Scientist: The target is precorrin-2 dehydrogenase from Lactobacillales, possibly just one domain of it. Its sequence is: MKNPYPVVLNLANRPVLVVGGGRIAARKIQALLEANAKVTVISPSLSRKIDPKKVHWISREYLSNDLTGYSLIFAATGDLLVNRQVTEDAQDNQWVNDISNKYDSNFFNVAVVRHEDYVIGISTTGKSPSAAKKLKERIQAWLVKGN

The starting design is a 74-residue minibinder: PSDALTPEQRARLEAALAEAAELFEFTKDDAGDFDDDDAANLLRFARHKLGGLPEDDSQEVLDAVAEVFREVMR

Where is the site?

Colleague: It spans target helices and loops, including basic R23, R27, R48 and K49, hydrophobic I24, L80 and I99, and a loop carrying G78 and D79. Every structure and outcome here is predicted, and none is measured.

Scientist: The first round tries H48Q in the binder's second helix. What does the histidine touch, and what happens?

Colleague: The start has no reliable pose, so its contacts are unknown. The variant ranks higher and becomes the current lead. Q48 lies against target D79 and L80, hydrogen bonding to D79 and the L80 backbone. Its amide can both donate and accept hydrogen bonds, which probably suits that pair.

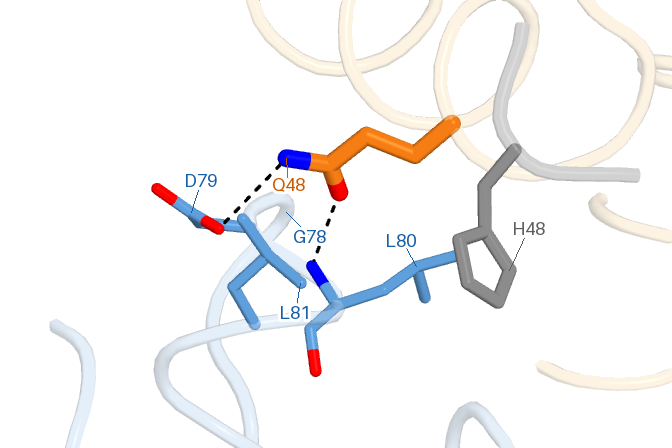
H48Q near target D79 and L80, with the old side chain gray, the new one orange and target residues blue. Dashes in these pictures mark polar contacts in a single prediction; the discussion ignores those that don't recur across predictions.

Scientist: Next is F24T/N41S. F24, in the first helix, rests on target I24, I99 and S100, while N41, in the second, grazes target G78.

Colleague: It ranks far lower and cannot be placed with confidence. Threonine may be too small to cover the isoleucines, though either replacement could be responsible.

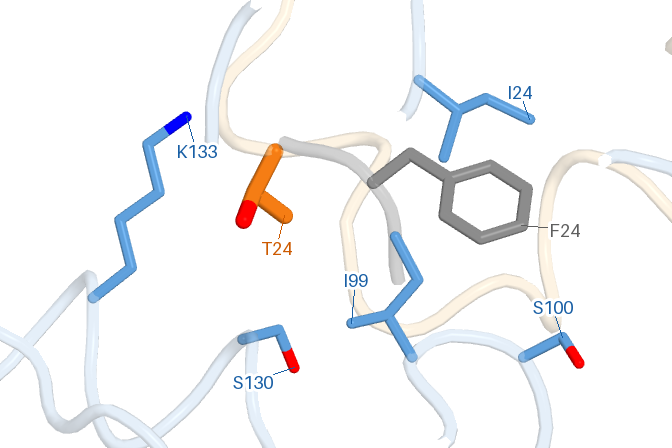
F24T overlaid on the earlier pose, near target I24, I99 and S100.

Scientist: What about F26I/D33E, in the binder's loop? F26 sits against target R23 and I24. D33 has backbone hydrogen bonds to target R23 and R48, and salt bridges to target R23 and K49.

Colleague: That pair ranks far lower, with no dependable pose. Hydrophobicity and charge are preserved, so shape or reach probably matters.

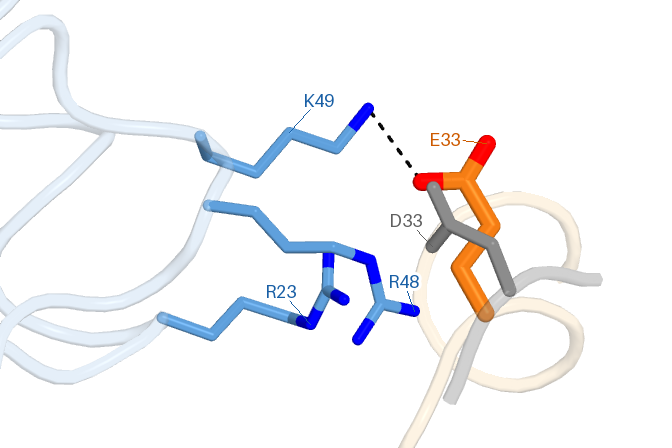
D33E beside target R23, R48 and K49.

Scientist: F24I/D35Q changes the ring on the target's isoleucines and a loop aspartate that pairs with target R48. How does it do?

Colleague: It ranks far lower, and its placement is uncertain. Trading a flat ring for a branched chain could hurt, as could removing the charge.

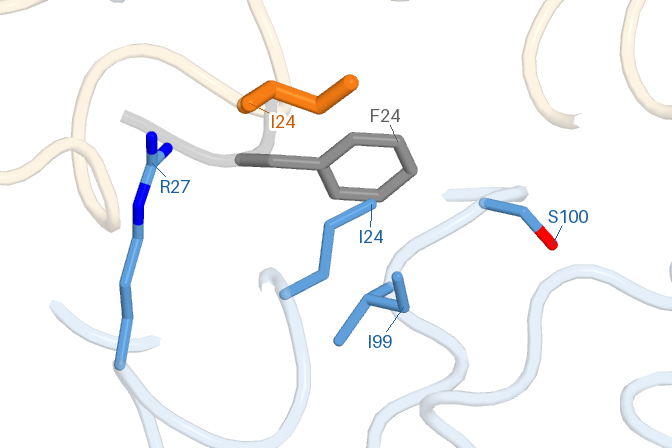
F24I with target I24, R27, I99 and S100.

Scientist: F24Y/D38L alters that ring along with second-helix D38, which leans on target R23 and forms a salt bridge with it.

Colleague: This one ranks lower, without a trustworthy pose. Tyrosine adds a hydroxyl and leucine cannot pair with a charge, but their effects can't be separated.

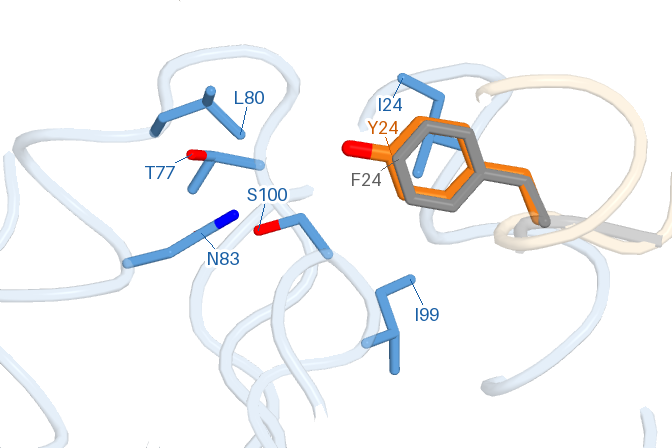
F24Y among target I24, L80, I99 and S100.

Scientist: And K49E? The binder's K49, in the second helix, touches target L80.

Colleague: The design ranks far lower and has no clear docking position. A new acid might be repelled by nearby target D79, though the leucine contact alone doesn't explain the drop.

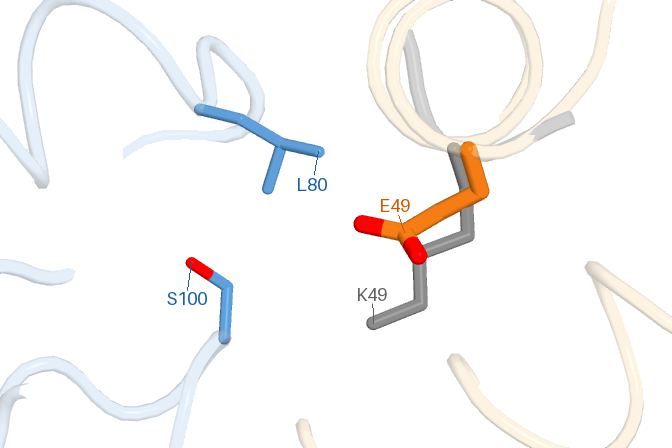
Binder K49E overlaid on the earlier pose, near target L80 and S100.

Scientist: D33Y replaces only the loop aspartate that bridges to target R23 and K49. What follows?

Colleague: It ranks lower, with the pose unresolved. A small acid seems to suit these basic neighbours better than a bulky, neutral ring.

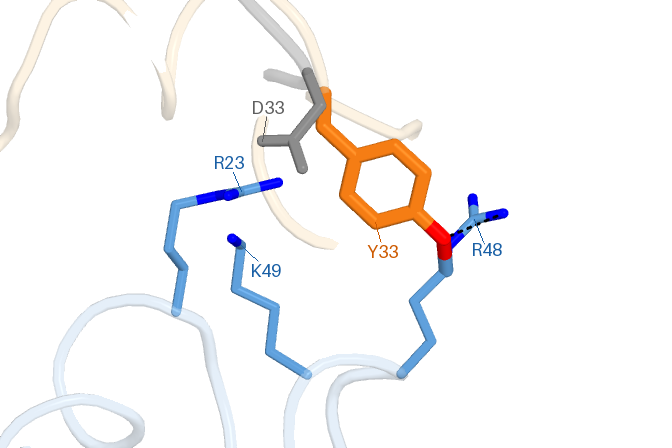
D33Y near target R23, R48 and K49.

Scientist: Then comes R44P, where the binder's arginine lies against target D79.

Colleague: Proline ranks lower, and no reliable pose emerges. It lacks the backbone hydrogen that helical bonding needs, so it may distort the second helix.

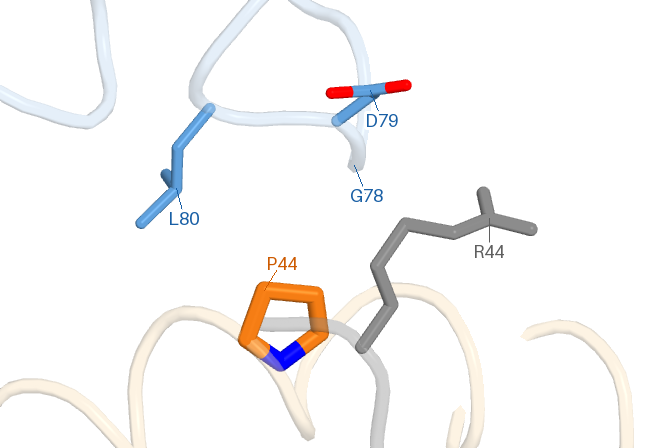
R44P beside target G78, D79 and L80.

Scientist: How does F24M/D35F fare? These are again the ring on target I24, I99 and S100 and the acid paired with target R48.

Colleague: It ranks far lower, with no placement to trust. Flexible methionine may substitute poorly for the ring, and phenylalanine cannot form the salt bridge. The current lead still carries only H48Q.

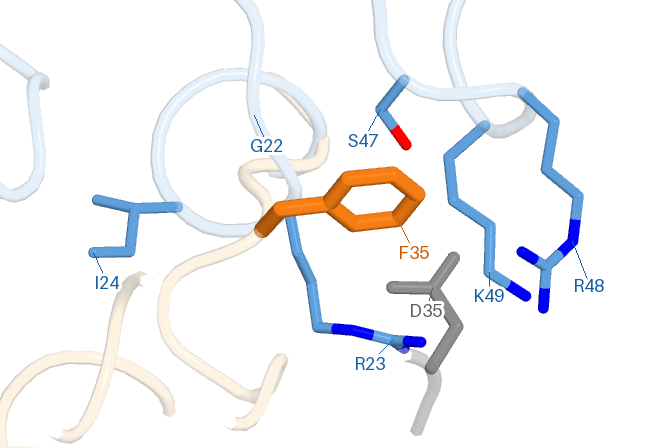
D35F overlaid on the earlier pose, near target R23, S47 and R48.

Scientist: D37E/N41E falls in the second helix. D37 has no consistent target contact, and N41 only brushes target G78.

Colleague: This ranks far higher, and both replacements join the current lead. E37 still has no steady partner, but E41 settles against target G22 and I24 and hydrogen bonds to the backbone of target R23 and I24. Binder L42 now reaches target I24, and binder F45 gains a backbone-to-backbone hydrogen bond with target G78. Exposed backbone NH groups at the start of a helix welcome a carboxylate, so E41 is a plausible explanation, although it isn't tested alone.

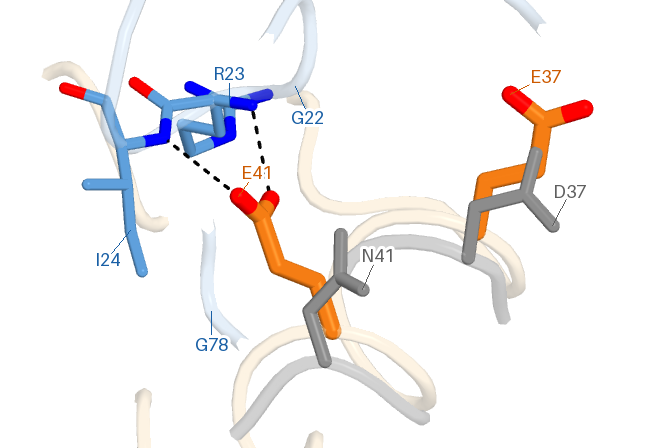
D37E/N41E with target G22, R23, I24 and G78.

Scientist: What about F45W/Q48S, in the same helix? F45 has that backbone bond and touches target L80, while Q48 hydrogen bonds to target D79 and L80.

Colleague: The pair ranks lower. W45 keeps the old contacts and adds packing against target I24 and G78, and binder D33 and D38 gain contacts with target R48. But S48 retains only the packing on L80. Its lost hydrogen bonds may outweigh the gains.

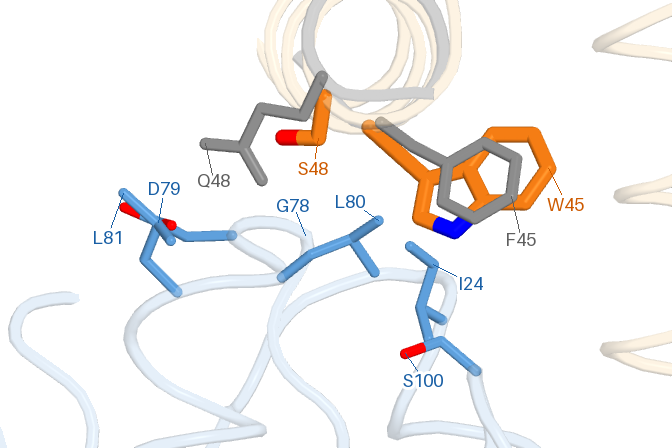
F45W/Q48S near target I24, G78, D79 and L80.

Scientist: D33Q/E41F changes the loop acid paired with target R23 and K49, plus the glutamate bonded to the target backbone.

Colleague: It ranks far lower, and the pose becomes uncertain. Phenylalanine cannot reproduce glutamate's hydrogen bonds, and glutamine has no charge. Both could contribute.

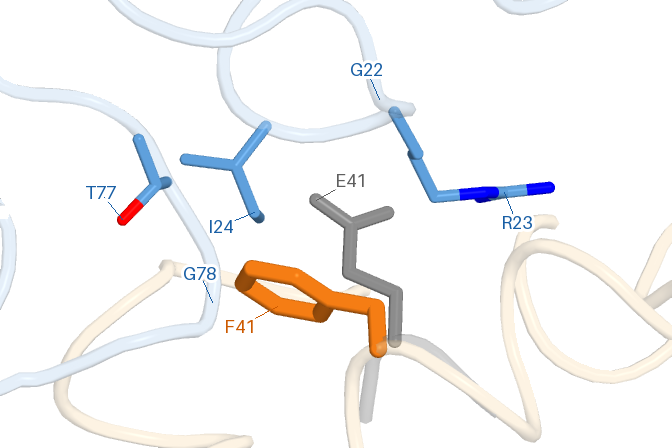
E41F beside target G22, R23 and I24.

Scientist: E37D/R44D restores aspartate at a position with no steady contact and replaces the arginine lying on target D79. Where does it land?

Colleague: Far lower than the current lead. D37 finds no regular partner, and D44 merely skims target G78. Despite some new contacts elsewhere, binder Q48 loses its hydrogen bond to target D79, and F45 its bond to G78. An acid facing D79 probably unsettles this stretch.

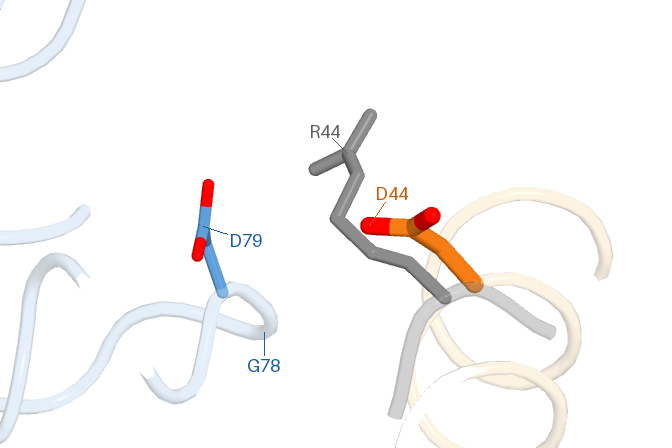
R44D with target G78 and D79.

Scientist: In the loop, D30 forms salt bridges with target R23 and R27, and F34 lightly touches target R23 and R48. What does D30T/F34I do?

Colleague: It ranks far lower. T30 just grazes R27, and I34 makes no lasting contact. Binder D33 loses its R23 salt bridge, L42 its packing on target I24, and F45 its backbone bond. The loop may help seat the second helix.

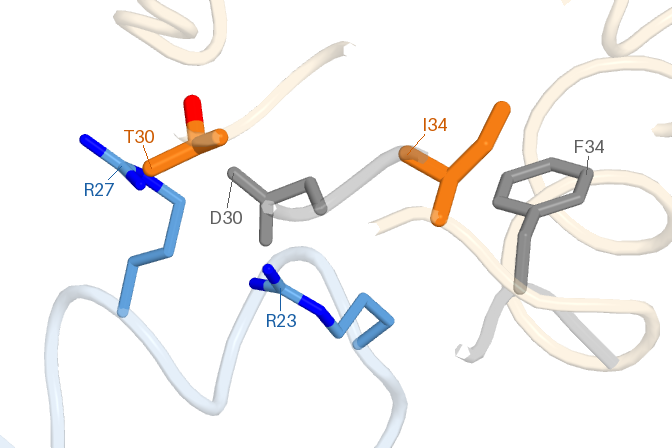
D30T/F34I near target R23 and R27.

Scientist: Next is L42V/Q48D. L42 touches target I24, and Q48 bonds to target D79 and the L80 backbone.

Colleague: That variant ranks far lower. The shorter V42 loses I24, while D48 still touches L80 but loses the hydrogen bonds and puts negative charge beside D79. Binder R44 gains a salt bridge to D79, apparently too little to compensate.

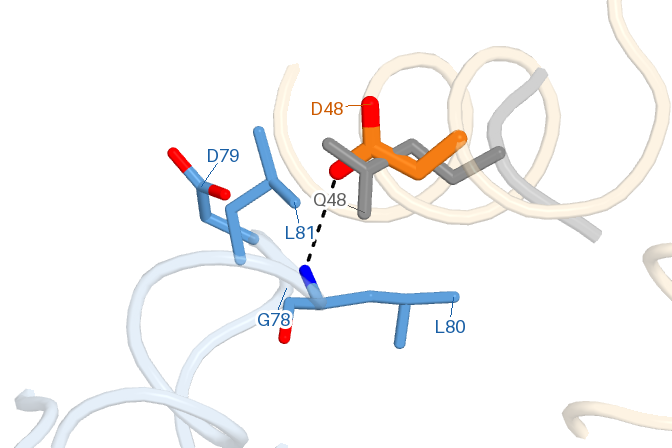
Q48D beside target D79, L80 and L81.

Scientist: And F26W/R44Q? The loop's F26 rests on target R23 and I24, and R44 on target D79.

Colleague: It ranks higher, so the current lead takes both. W26 keeps the same partners, and Q44 lies against target G78 as well as D79. Target R23 gains a backbone hydrogen bond from binder G32 and packing from third-helix F69, while binder F45 reaches target I24. However, binder D30 and D33 lose their salt bridges to R23, and D33 also loses its bridge to target K49. Broader packing may outweigh those losses, but neither replacement can take sole credit.

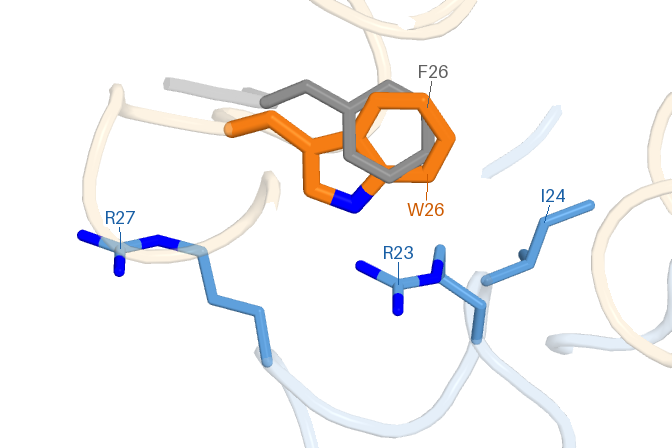
F26W with target R23, I24 and R27.

Scientist: E25Y/D38A changes a loop residue with a backbone hydrogen bond to target R27, and the helical aspartate paired with target R23.

Colleague: The result ranks far lower, and the binder shifts. Y25 touches target P129 instead, while A38 meets R23 without a salt bridge. New polar contacts appear elsewhere, but binder W26 leaves R23 and binder F24 leaves target S100. Removing D38's charge may help release the earlier arrangement.

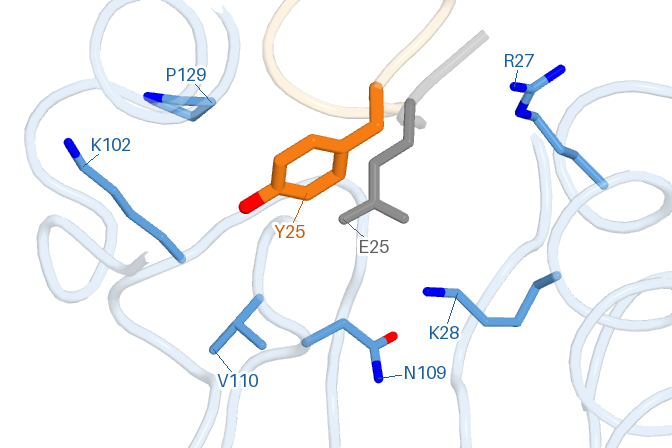
E25Y near target R27, K28 and P129.

Scientist: What happens with D33F? In the current lead, D33 has just a backbone hydrogen bond to target R23.

Colleague: Phenylalanine ranks far lower. It keeps that bond and lies against target R48, but binder W26 loses target I24, and binder G32 its bond to R23. As with tyrosine, a large ring probably disturbs the loop.

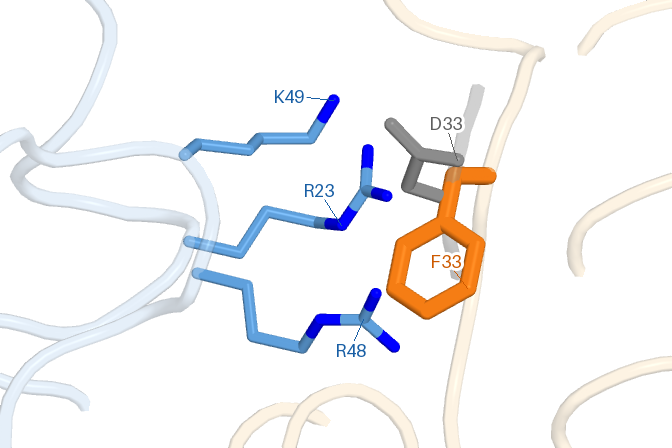
D33F beside target R23, R48 and K49.

Scientist: D30E/G32D changes loop residues that each have a backbone hydrogen bond to target R23. D30 also pairs with target R27.

Colleague: It ranks lower. Those interactions persist and E30 adds a salt bridge to R23, though binder F69 loses its packing there. The contacts don't clearly explain the result, but the loop may need glycine's flexibility.

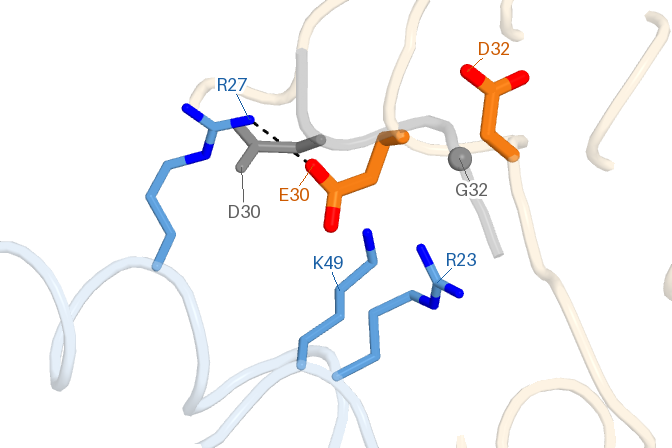
D30E/G32D with target R23, R27 and K49.

Scientist: Which design comes out best overall?

Colleague: The one carrying F26W/D37E/N41E/R44Q/H48Q. It ranks far higher than the start and has a confidently predicted interface. Its sequence is: PSDALTPEQRARLEAALAEAAELFEWTKDDAGDFDDEDAAELLQFARQKLGGLPEDDSQEVLDAVAEVFREVMR

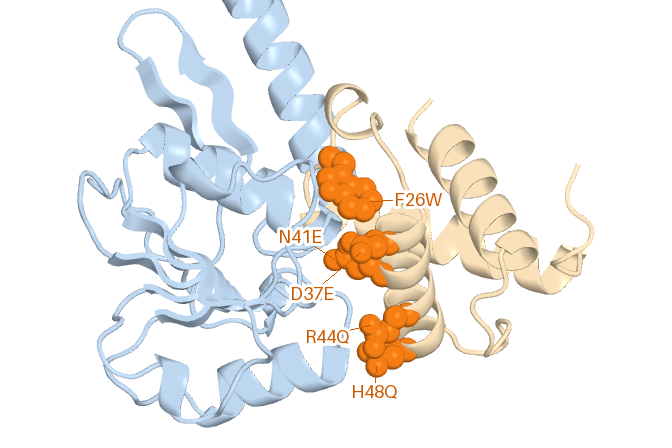
The final complex, with the target pale blue, the binder pale orange and side chains that differ from the start as orange spheres.

Scientist: So what does this target want from a binder?

Colleague: The predictions favor hydrophobic packing around target I24, supplied by binder F24, W26, L42 and F45, with binder E41 offering a carboxylate to the neighbouring target backbone. Near target G78, D79 and L80, they favor neutral amides at binder positions 44 and 48, although only Q48's benefit is shown in isolation. Binder D30, D35 and D38 provide acids for target R27, R48 and R23, respectively, and small residues at binder positions 32 and 33 seem to keep the loop's backbone bonded to R23.

The predictions argue against bulky rings at binder position 33, proline at 44, and acids at 44, 48 or 49, near target D79. Every design replacing binder F24 also ranks lower, though always with a second replacement alongside. An extra contact is not enough to lift a design, so check which existing packing and hydrogen bonds it costs.